# Minibinder design notes: DUF6471 domain-containing protein (Sphingorhabdus sp.)

Target sequence: MREKSAKQTSNYVSFPRNCIKKAMKGREVSYYALQKRLERRGLHYSTENLKNRINRGCFPADFMLECLSAIGETSVIWNIEEDRIKRELGLP

Starting binder sequence: GDDDDDVDENTFRIQLRFLPTALRIRVYKGPNRLVEVIEFFADGSARDGEEDDNPEYLRLARYVLDRFLENNSSLVEAYIRLIRERAAQ

The predicted pose of the binder on its target:
């Protein structure tokens, strides 16, 4: 018997896990600067806590939106191979 | 080089744009071929549009969009709340 039922391969359309890191790099926002910007919005994180959460890429949607807004990023783009979409739809 | 040069015709590209009064999601085939769009507004309304007439591309783009919305409803709802709060000030 195959043991494939537990795998979640259909989630290829999810956000890139590195989206905050890419935004910080592209806009030259340090973790210290991000921490200060978030603090002004009433969101209290240490710089080290921010670094850990952002590097792991496992964050809730509201955290992502608050970080992107504080960075000044207004767009997120990612790519999905057509073949992956076809596989999910059962197409050749 | 630009990152746009790396996107080939066998790739679907999803763009979220966080606009002051809307959340816009666009799905492209390859670098430049817009296929599908949906926009969400502060009043709770949504507007969608098929931007291409190729039925295979529309099917693939719609699937991607529907899967994204299923898996990321909390993101959409969170941003709609933000633009609603902005409009109410």
């Amino acid at each position: 018997m195959r043991e494939k039922s537990a795998k979640q391969t259909s989630n290829y359309v999810s956000f890139p896990r590195n989206c905050i890191k890419k935004a910080m790099k592209g806009r030259e926002v340090s973790y210290y600067a991000l921490q200060k910007r978030l603090e002004r919005r009433g969101l209290h994180y240490s710089t080290e806590n921010l670094k850990n959460r952002i590097n792991r890429g496992c964050f809730p949607a509201d955290f992502m939106l608050e970080c992107l807004s504080a960075i000044g990023e207004t767009s997120v783009i990612w790519n999905i191979e057509e073949d992956r979409i076809k596989r999910e739809l059962g197409l050749p | 080089g630009d990152d746009d040069d790396d996107v080939d015709e066998n790739t679907f590209r999803i763009q979220l744009r966080f606009l002051p009064t809307a959340l816009r999601i666009r799905v492209y085939k390859g670098p430049n071929r817009l296929v599908e769009v949906i926009e969400f507004f502060a009043d709770g309304s949504a507007r969608d549009g098929e931007e291409d007439d190729n039925p295979e591309y529309l099917r693939l783009a719609r699937y991607v969009l529907d899967r994204f919305l299923e898996n990321n409803s909390s993101l959409v709802e969170a941003y709609i709340r933000l633009i609603r709060e902005r409009a109410a000030q």

The target is a DUF6471 domain-containing protein from Sphingorhabdus sp.; the sequence shown may be one domain of it. The binder is a small single-chain protein. Structures and binding outcomes on this page are all computed, not measured, so read every effect on binding as a prediction.

The site combines a target strand, Ser75 to Glu81, with helical surface on either side of it. One patch holds Phe15, Pro16, Ala61, Met64, Leu65 and Leu68; another holds Glu82, Ile85, Lys86 and Leu89. In the starting design, the binder's first strand pairs backbone to backbone with the target strand, and its long helix lies across both patches. Each round below makes one edit to the reference, the best design so far, which at first is the starting design.

**Round 1.** The edit is F18L, near the end of the binder's first strand. Phe18 sits against the target's Leu65, Leu68, Thr74 and Val76, and its backbone pairs with Thr74. The edit is expected to make a much weaker binder, so the reference stays. Leu18 keeps the backbone pairing, but its side-chain contacts are gone. The likely reason is size: leucine is smaller than phenylalanine and seems to fill this greasy pocket poorly.

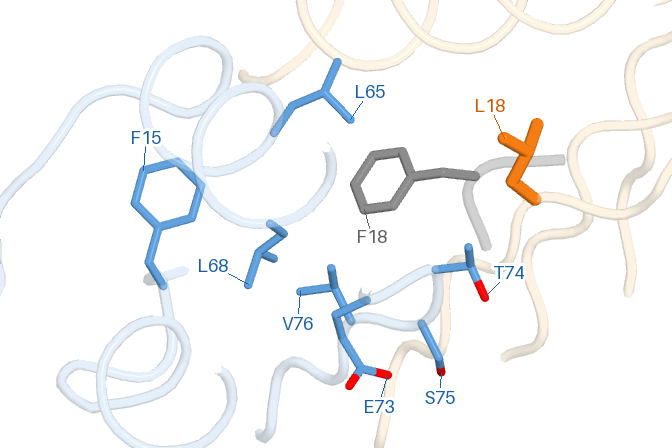
Close-up of F18L: old side chain gray, new one orange, and target residues including Leu65, Leu68, Thr74 and Val76 blue. These views use one predicted model apiece and draw its polar contacts as dashes; some don't hold up in repeat predictions, and the text doesn't count them.

**Round 2.** F18W puts a larger aromatic ring at the same binder position, where Phe18 touches target Leu65, Leu68, Thr74 and Val76. Predicted affinity is far lower, and the reference is unchanged. Trp18 still reaches Leu65, Leu68 and Thr74 and adds Glu73 and Ser75, but it loses Val76. Nearby, binder Gln15 and Leu16 lose their hydrogen bonds to target Ser75. Tryptophan is probably too bulky here.

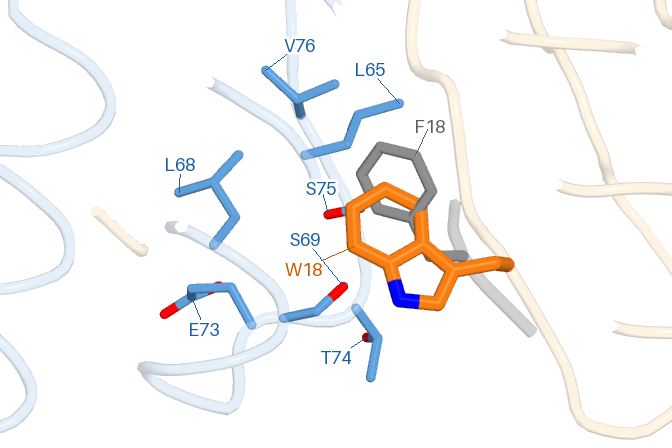
Close-up of F18W with target residues including Leu65, Leu68, Glu73, Thr74 and Val76.

**Round 3.** S74A changes a residue on the binder's helix. Ser74 makes only slight contact with target Ala61. The predicted effect is close to nil, and the reference stays. Ala74 makes the same slight contact, while binder Arg81 gains a salt bridge with target Asp62. Losing a hydroxyl that had no partner on the target would be expected to cost little.

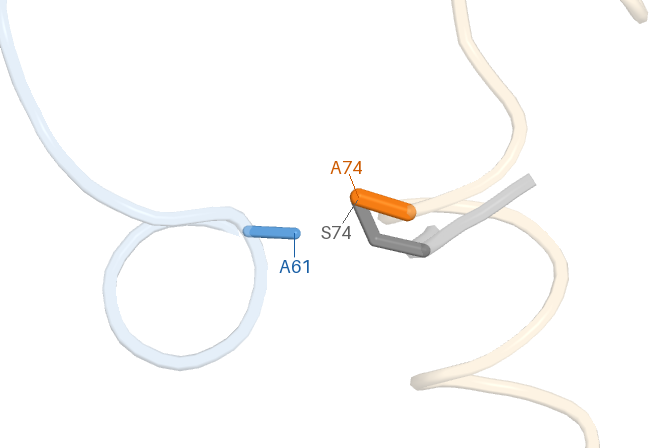
Close-up of S74A beside target Ala61.

**Round 4.** L16W is an edit in the first strand. Leu16 lies against target Phe15 and Trp78, pairs with Val76 through its backbone, and makes a further backbone hydrogen bond to Ser75. Predicted affinity is essentially unchanged, so the reference is kept. Trp16 still pairs with Val76 and touches Phe15, but it trades Trp78 for Val76 and loses the bond to Ser75. Both side chains are large and hydrophobic, which may be why the swap is tolerated.

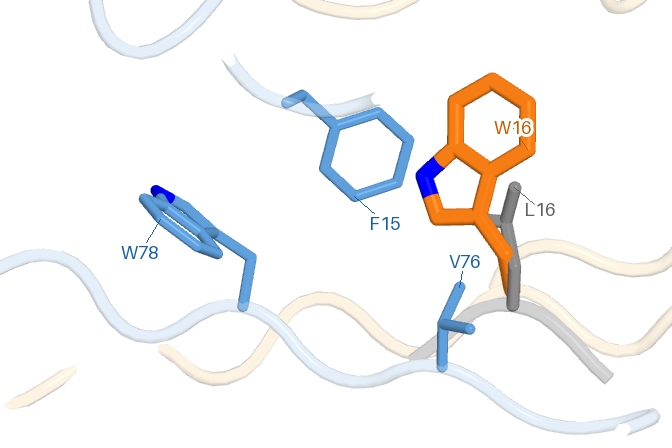
Close-up of L16W with target Phe15, Val76 and Trp78.

**Round 5.** L75N falls on the binder's helix, where Leu75 is buried against target Phe15, Ala61, Met64 and Leu65. The edit is computed to be strongly unfavorable, and the reference stands. Asn75 has only slight contact with Phe59 and Ala61. Binder Asn72 gains a hydrogen bond to the backbone of target Phe15, but this does not make up the difference. A polar amide is probably a poor match for so greasy a patch.

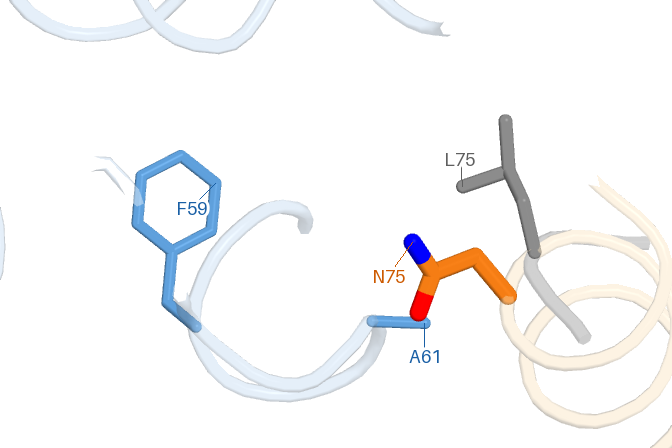
Close-up of L75N, with the old binder laid onto the new pose, beside target Phe59 and Ala61.

**Round 6.** F68V trims an aromatic residue on the binder's helix. Phe68 rests on target Phe15 and Trp78. The variant is expected to bind about as well as the reference, which is retained. Val68 keeps Trp78 and touches Tyr12 in place of Phe15. Binder Arg17 gains a hydrogen bond to target Thr74, while Gln15 and Leu16 lose theirs to Ser75. Valine is still hydrophobic, and that may be enough here.

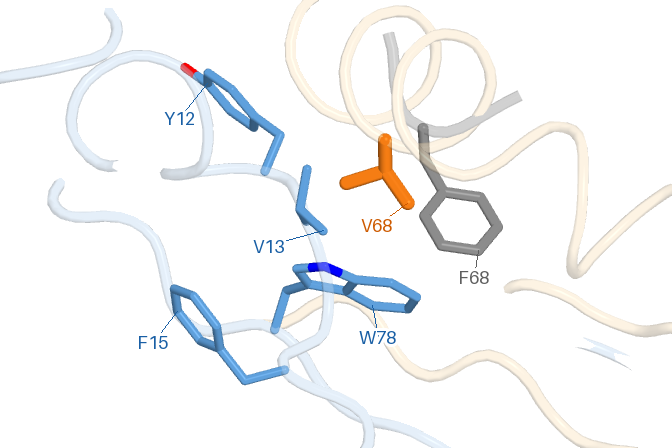
Close-up of F68V with target Tyr12, Val13, Phe15 and Trp78.

**Round 7.** F18H places a more polar ring at binder position 18, where Phe18 contacts target Leu65, Leu68, Thr74 and Val76. The predicted effect is negative, and the reference does not change. His18 keeps its backbone pairing with Thr74 but none of the side-chain contacts. Binder Ile14 also loses its contact with target Trp78. Histidine's polarity is a likely handicap among these hydrophobic neighbors.

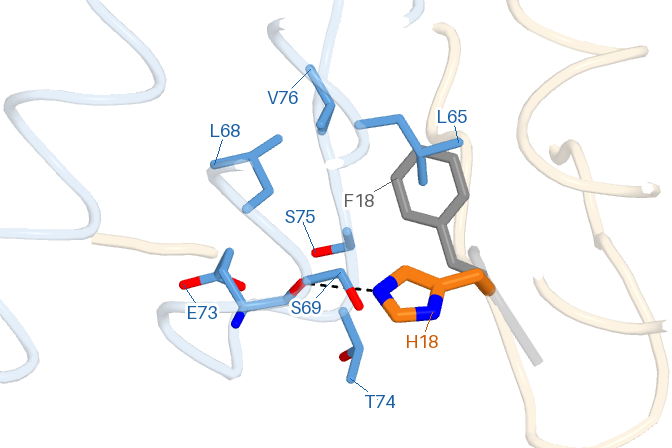
Close-up of F18H with target residues including Leu65, Leu68, Thr74 and Val76.

**Round 8.** L60N lies on the binder's helix, over the target's second patch. Leu60 touches Glu82, Ile85 and Lys86. The computed change is negligible, and the reference carries on. Asn60 makes a hydrogen bond to Glu82 and stays against Ile85, though Lys86 is lost. The new polar contact may offset the lost hydrophobic one, since the target's surface here is itself partly charged.

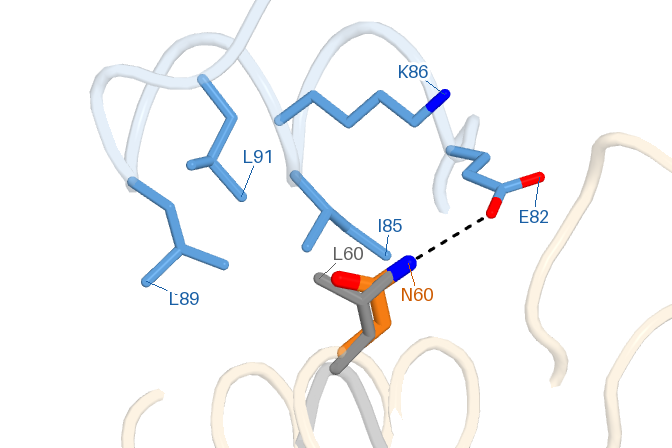
Close-up of L60N with target residues including Glu82, Ile85 and Lys86.

**Round 9.** L75W enlarges the helix residue that sits against target Phe15, Ala61, Met64 and Leu65. It is expected to be a much weaker binder, so the reference remains in place. Trp75 keeps Ala61 and Met64 but loses Phe15 and Leu65, and the hydrogen bonds from binder Gln15 and Leu16 to target Ser75 disappear. The side chain is hydrophobic, so excess bulk is the likelier problem.

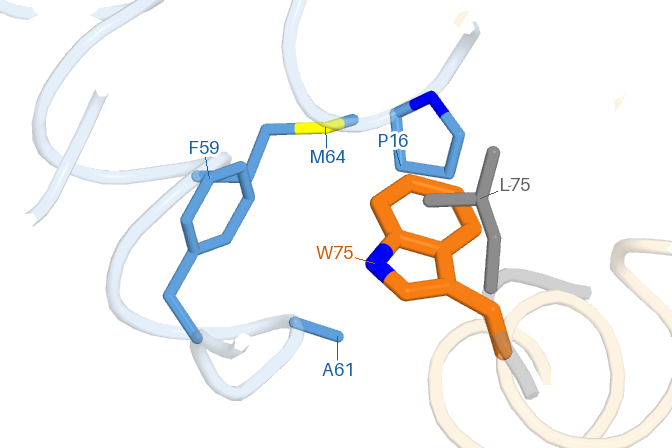
Close-up of L75W, with the old binder laid onto the new pose, beside target Pro16, Phe59, Ala61 and Met64.

**Round 10.** Q15L is in the first strand. Gln15 makes a hydrogen bond to target Ser75 and lies against Ile77. Predicted affinity is far lower, and the reference holds. The model does not settle on a reliable placement for this variant, so there are no new contacts to compare. Leucine cannot make the side-chain hydrogen bond to Ser75, but that bond is also missing from the evenly matched F68V variant, so its loss alone does not explain the result.

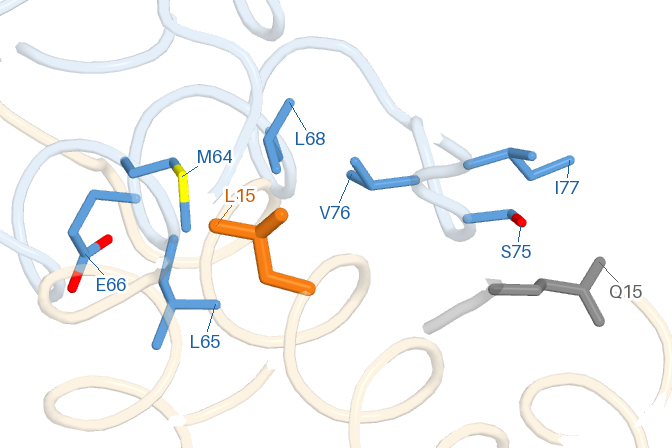
Close-up of Q15L, with the variant laid onto the earlier design's pose, beside target residues including Ser75, Val76 and Ile77.

**Round 11.** A78S adds a hydroxyl near the end of the binder's helix, where Ala78 makes slight contact with target Leu65. The variant and the reference are predicted to be about equal, and the reference stays. Ser78 forms a hydrogen bond to Asp62, while binder Gln15 and Leu16 lose theirs to Ser75. Serine is nearly as small as alanine, which probably lets it fit.

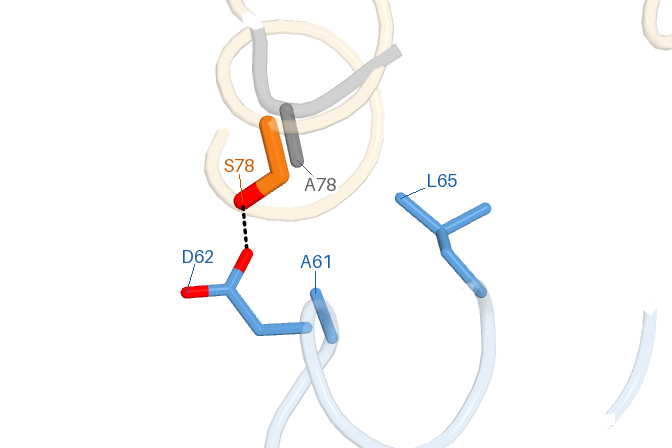
Close-up of A78S with target Ala61, Asp62 and Leu65.

**Round 12.** F12W edits the first strand at the edge of the second patch. Phe12 pairs with target Ile80 through its backbone, and its ring lies against Glu82 and Ile85. The edit is computed to be favorable, and the F12W design becomes the reference. Trp12 keeps all of those contacts and adds a hydrogen bond to Glu82. Binder Thr11 also gains one to target Glu81. Tryptophan offers a broad hydrophobic surface plus an N–H group, a plausible fit where Ile85 and an acidic residue lie side by side.

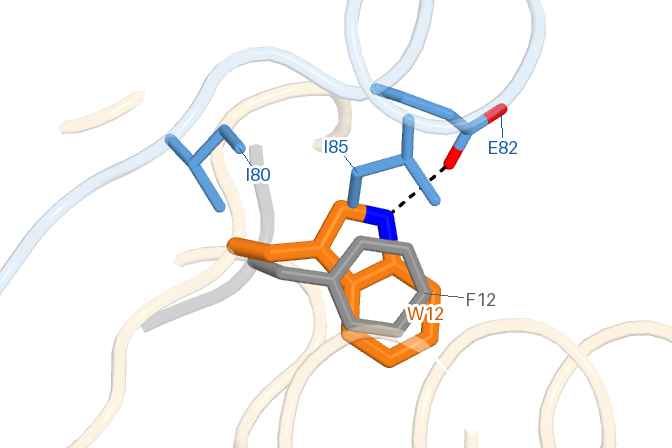
Close-up of F12W with target Ile80, Glu82 and Ile85.

**Round 13.** A78N, made on the new reference, puts an amide where Ala78 makes slight contact with target Ala61, Asp62 and Leu65. The result is a much weaker predicted binder, and the F12W design remains the reference. Asn78 has the same slight contacts. Binder Arg13 loses Ile77, and the hydrogen bonds from Gln15 and Leu16 to Ser75 are gone. Asparagine is bulkier than alanine or serine, but the contacts do not really account for so large a drop.

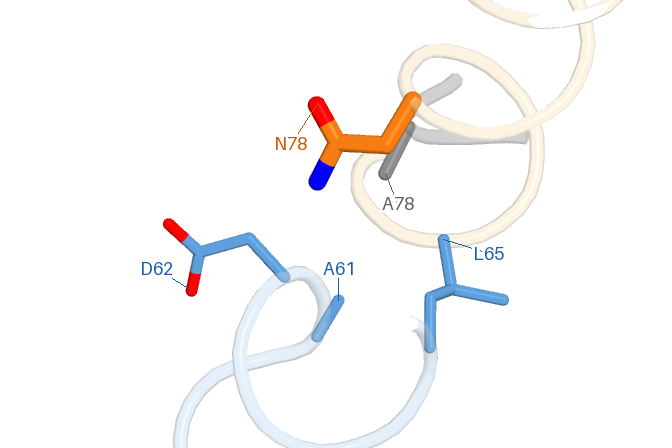
Close-up of A78N with target Ala61, Asp62 and Leu65.

**Round 14.** L75V shortens the helix side chain that, in the current reference, touches target Ala61, Met64 and Leu65. Predicted affinity barely moves, and the reference is kept. Val75 holds on to Met64 only, while neighboring Ala78 picks up Ala61. Valine is smaller but still hydrophobic, which probably suits this patch well enough.

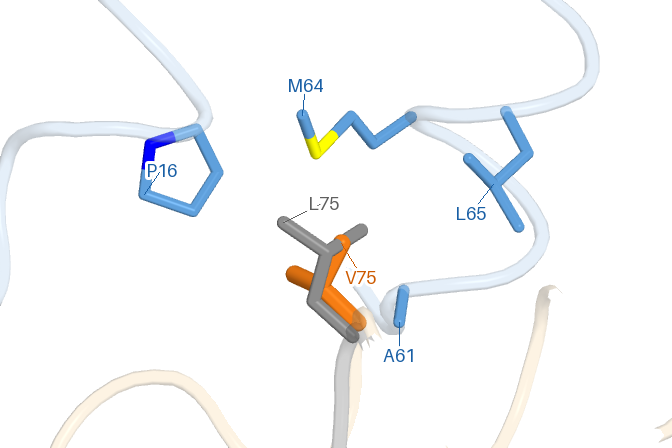
Close-up of L75V with target Pro16, Ala61, Met64 and Leu65.

**Round 15.** N72Y is on the binder's helix, where Asn72 only grazes target Phe15. The predicted effect is positive, and the design with F12W + N72Y becomes the reference. The side chain of Tyr72 forms hydrogen bonds to the backbone of Asn11 and Tyr12 and lies against Tyr12, Phe15, Pro16 and Trp78. Binder Leu60 gives up Glu82 and Ile85. A large aromatic ring with a hydroxyl likely suits this mix of aromatic side chains and exposed backbone.

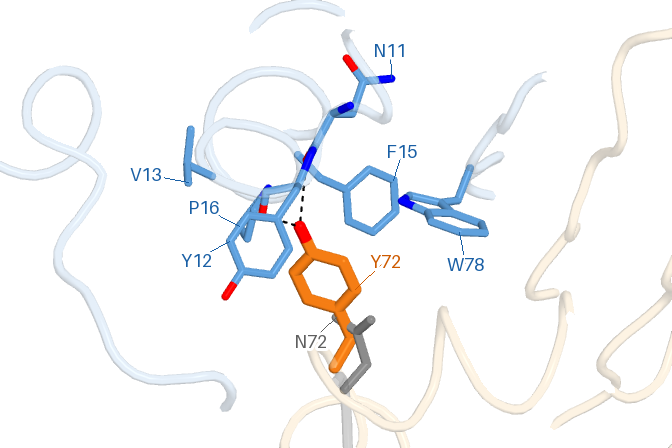
Close-up of N72Y with target residues including Asn11, Tyr12, Phe15, Pro16 and Trp78.

**Round 16.** Y63H changes a helix residue that lies against target Ile85 and Leu89. It is modeled as neither better nor worse, and the reference stays. His63 touches the same two residues. Either ring seems able to cover them, so the tyrosine hydroxyl is probably not essential.

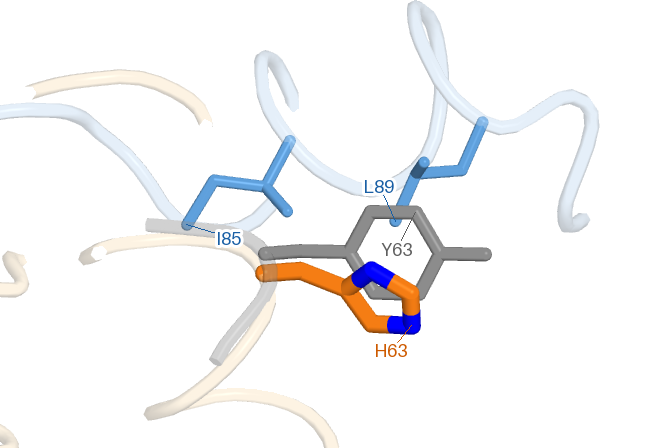
Close-up of Y63H with target Ile85 and Leu89.

**Round 17.** W12V replaces the strand residue that pairs with target Ile80, makes a hydrogen bond to Glu82 and lies against Glu82 and Ile85. The variant is expected to be a far weaker binder, so Trp12 stays in the reference. Val12 keeps the backbone pairing and Ile85 but loses Glu82, and binder Thr11 loses its hydrogen bond to Glu81. Valine is small and has no polar group to offer, which likely explains much of the loss.

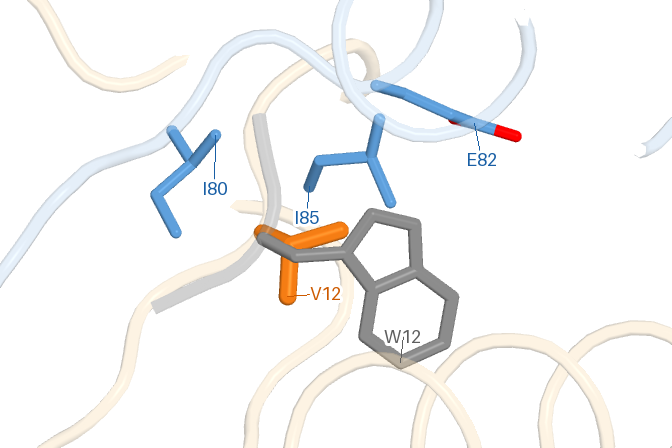
Close-up of W12V with target Ile80, Glu82 and Ile85.

**Round 18.** V64I adds a little bulk to a helix residue resting on target Ile80 and Ile85. Predicted affinity is lower, and the reference is unchanged. Ile64 touches the same two residues, but binder Trp12 loses its contact with Ile85. The extra bulk may crowd Trp12, though the contacts offer only a partial explanation.

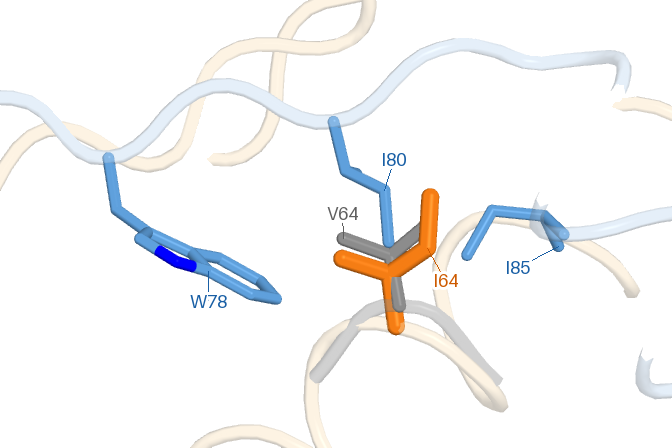
Close-up of V64I with target Trp78, Ile80 and Ile85.

**Round 19.** I14L swaps one branched hydrophobic residue for another in the middle of the first strand. Ile14 pairs with target Trp78 through its backbone and lies against its side chain. No meaningful change is predicted, and the reference stays. Leu14 keeps both interactions, and the similar size and greasiness of the two residues probably explain the tie.

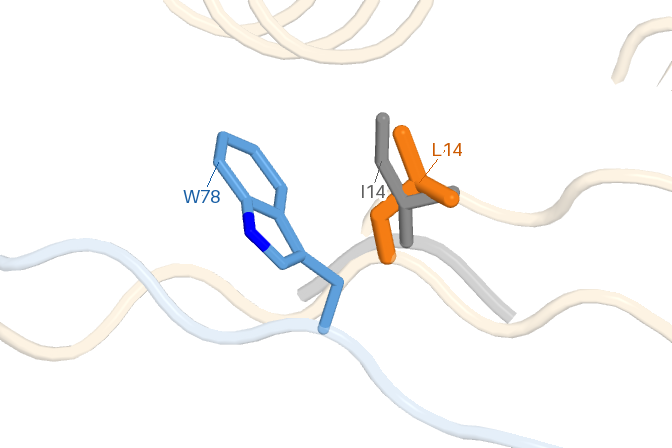
Close-up of I14L with target Trp78.

The best design overall is therefore the starting binder with F12W + N72Y, and it is predicted to bind far better than the start.

Final binder sequence: GDDDDDVDENTWRIQLRFLPTALRIRVYKGPNRLVEVIEFFADGSARDGEEDDNPEYLRLARYVLDRFLENYSSLVEAYIRLIRERAAQ

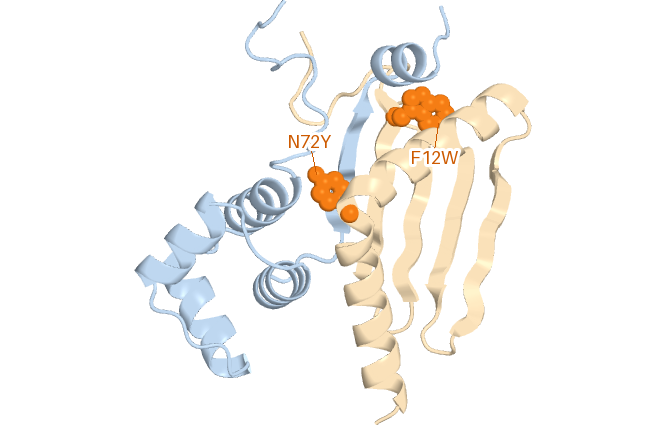
The whole final complex, with the target pale blue, the binder pale orange and the side chains that differ from the start shown as orange spheres.

## What this target wants from a binder

The predictions favor a binder strand paired with the target strand, backed by a helix that covers the hydrophobic patches on either side.

Binder position 18 calls for phenylalanine. Leucine, histidine and tryptophan all lose predicted affinity there, so neither greasiness nor an aromatic ring is enough without the right size. Position 75 wants a mid-sized aliphatic side chain: leucine and valine are about equal, while asparagine and tryptophan are both strongly disfavored.

Position 12 favors tryptophan, which covers target Ile85 and bonds to Glu82; phenylalanine is predicted to be weaker and valine much weaker. At position 72, tyrosine is preferred to asparagine, as it reaches target Phe15, Pro16 and Trp78 as well as the backbone of Asn11 and Tyr12.

Some positions leave little room. Position 78 accepts alanine or serine but not asparagine, and position 64 prefers valine to isoleucine. Gln15 is best left alone: leucine there is strongly unfavorable, for reasons the models do not show.

Other positions are more forgiving. Leucine works as well as isoleucine at 14, tryptophan as well as leucine at 16, and valine as well as phenylalanine at 68. Asparagine at 60, histidine at 63 and alanine at 74 also change little.

The target's acidic residues offer further partners. In the final model, binder Lys29, Arg67 and Arg81 form salt bridges with Glu82, Glu88 and Asp62, while binder Asp8 sits near Glu81, a pairing of like charges. No round edits these four binder residues, so their value remains an open question.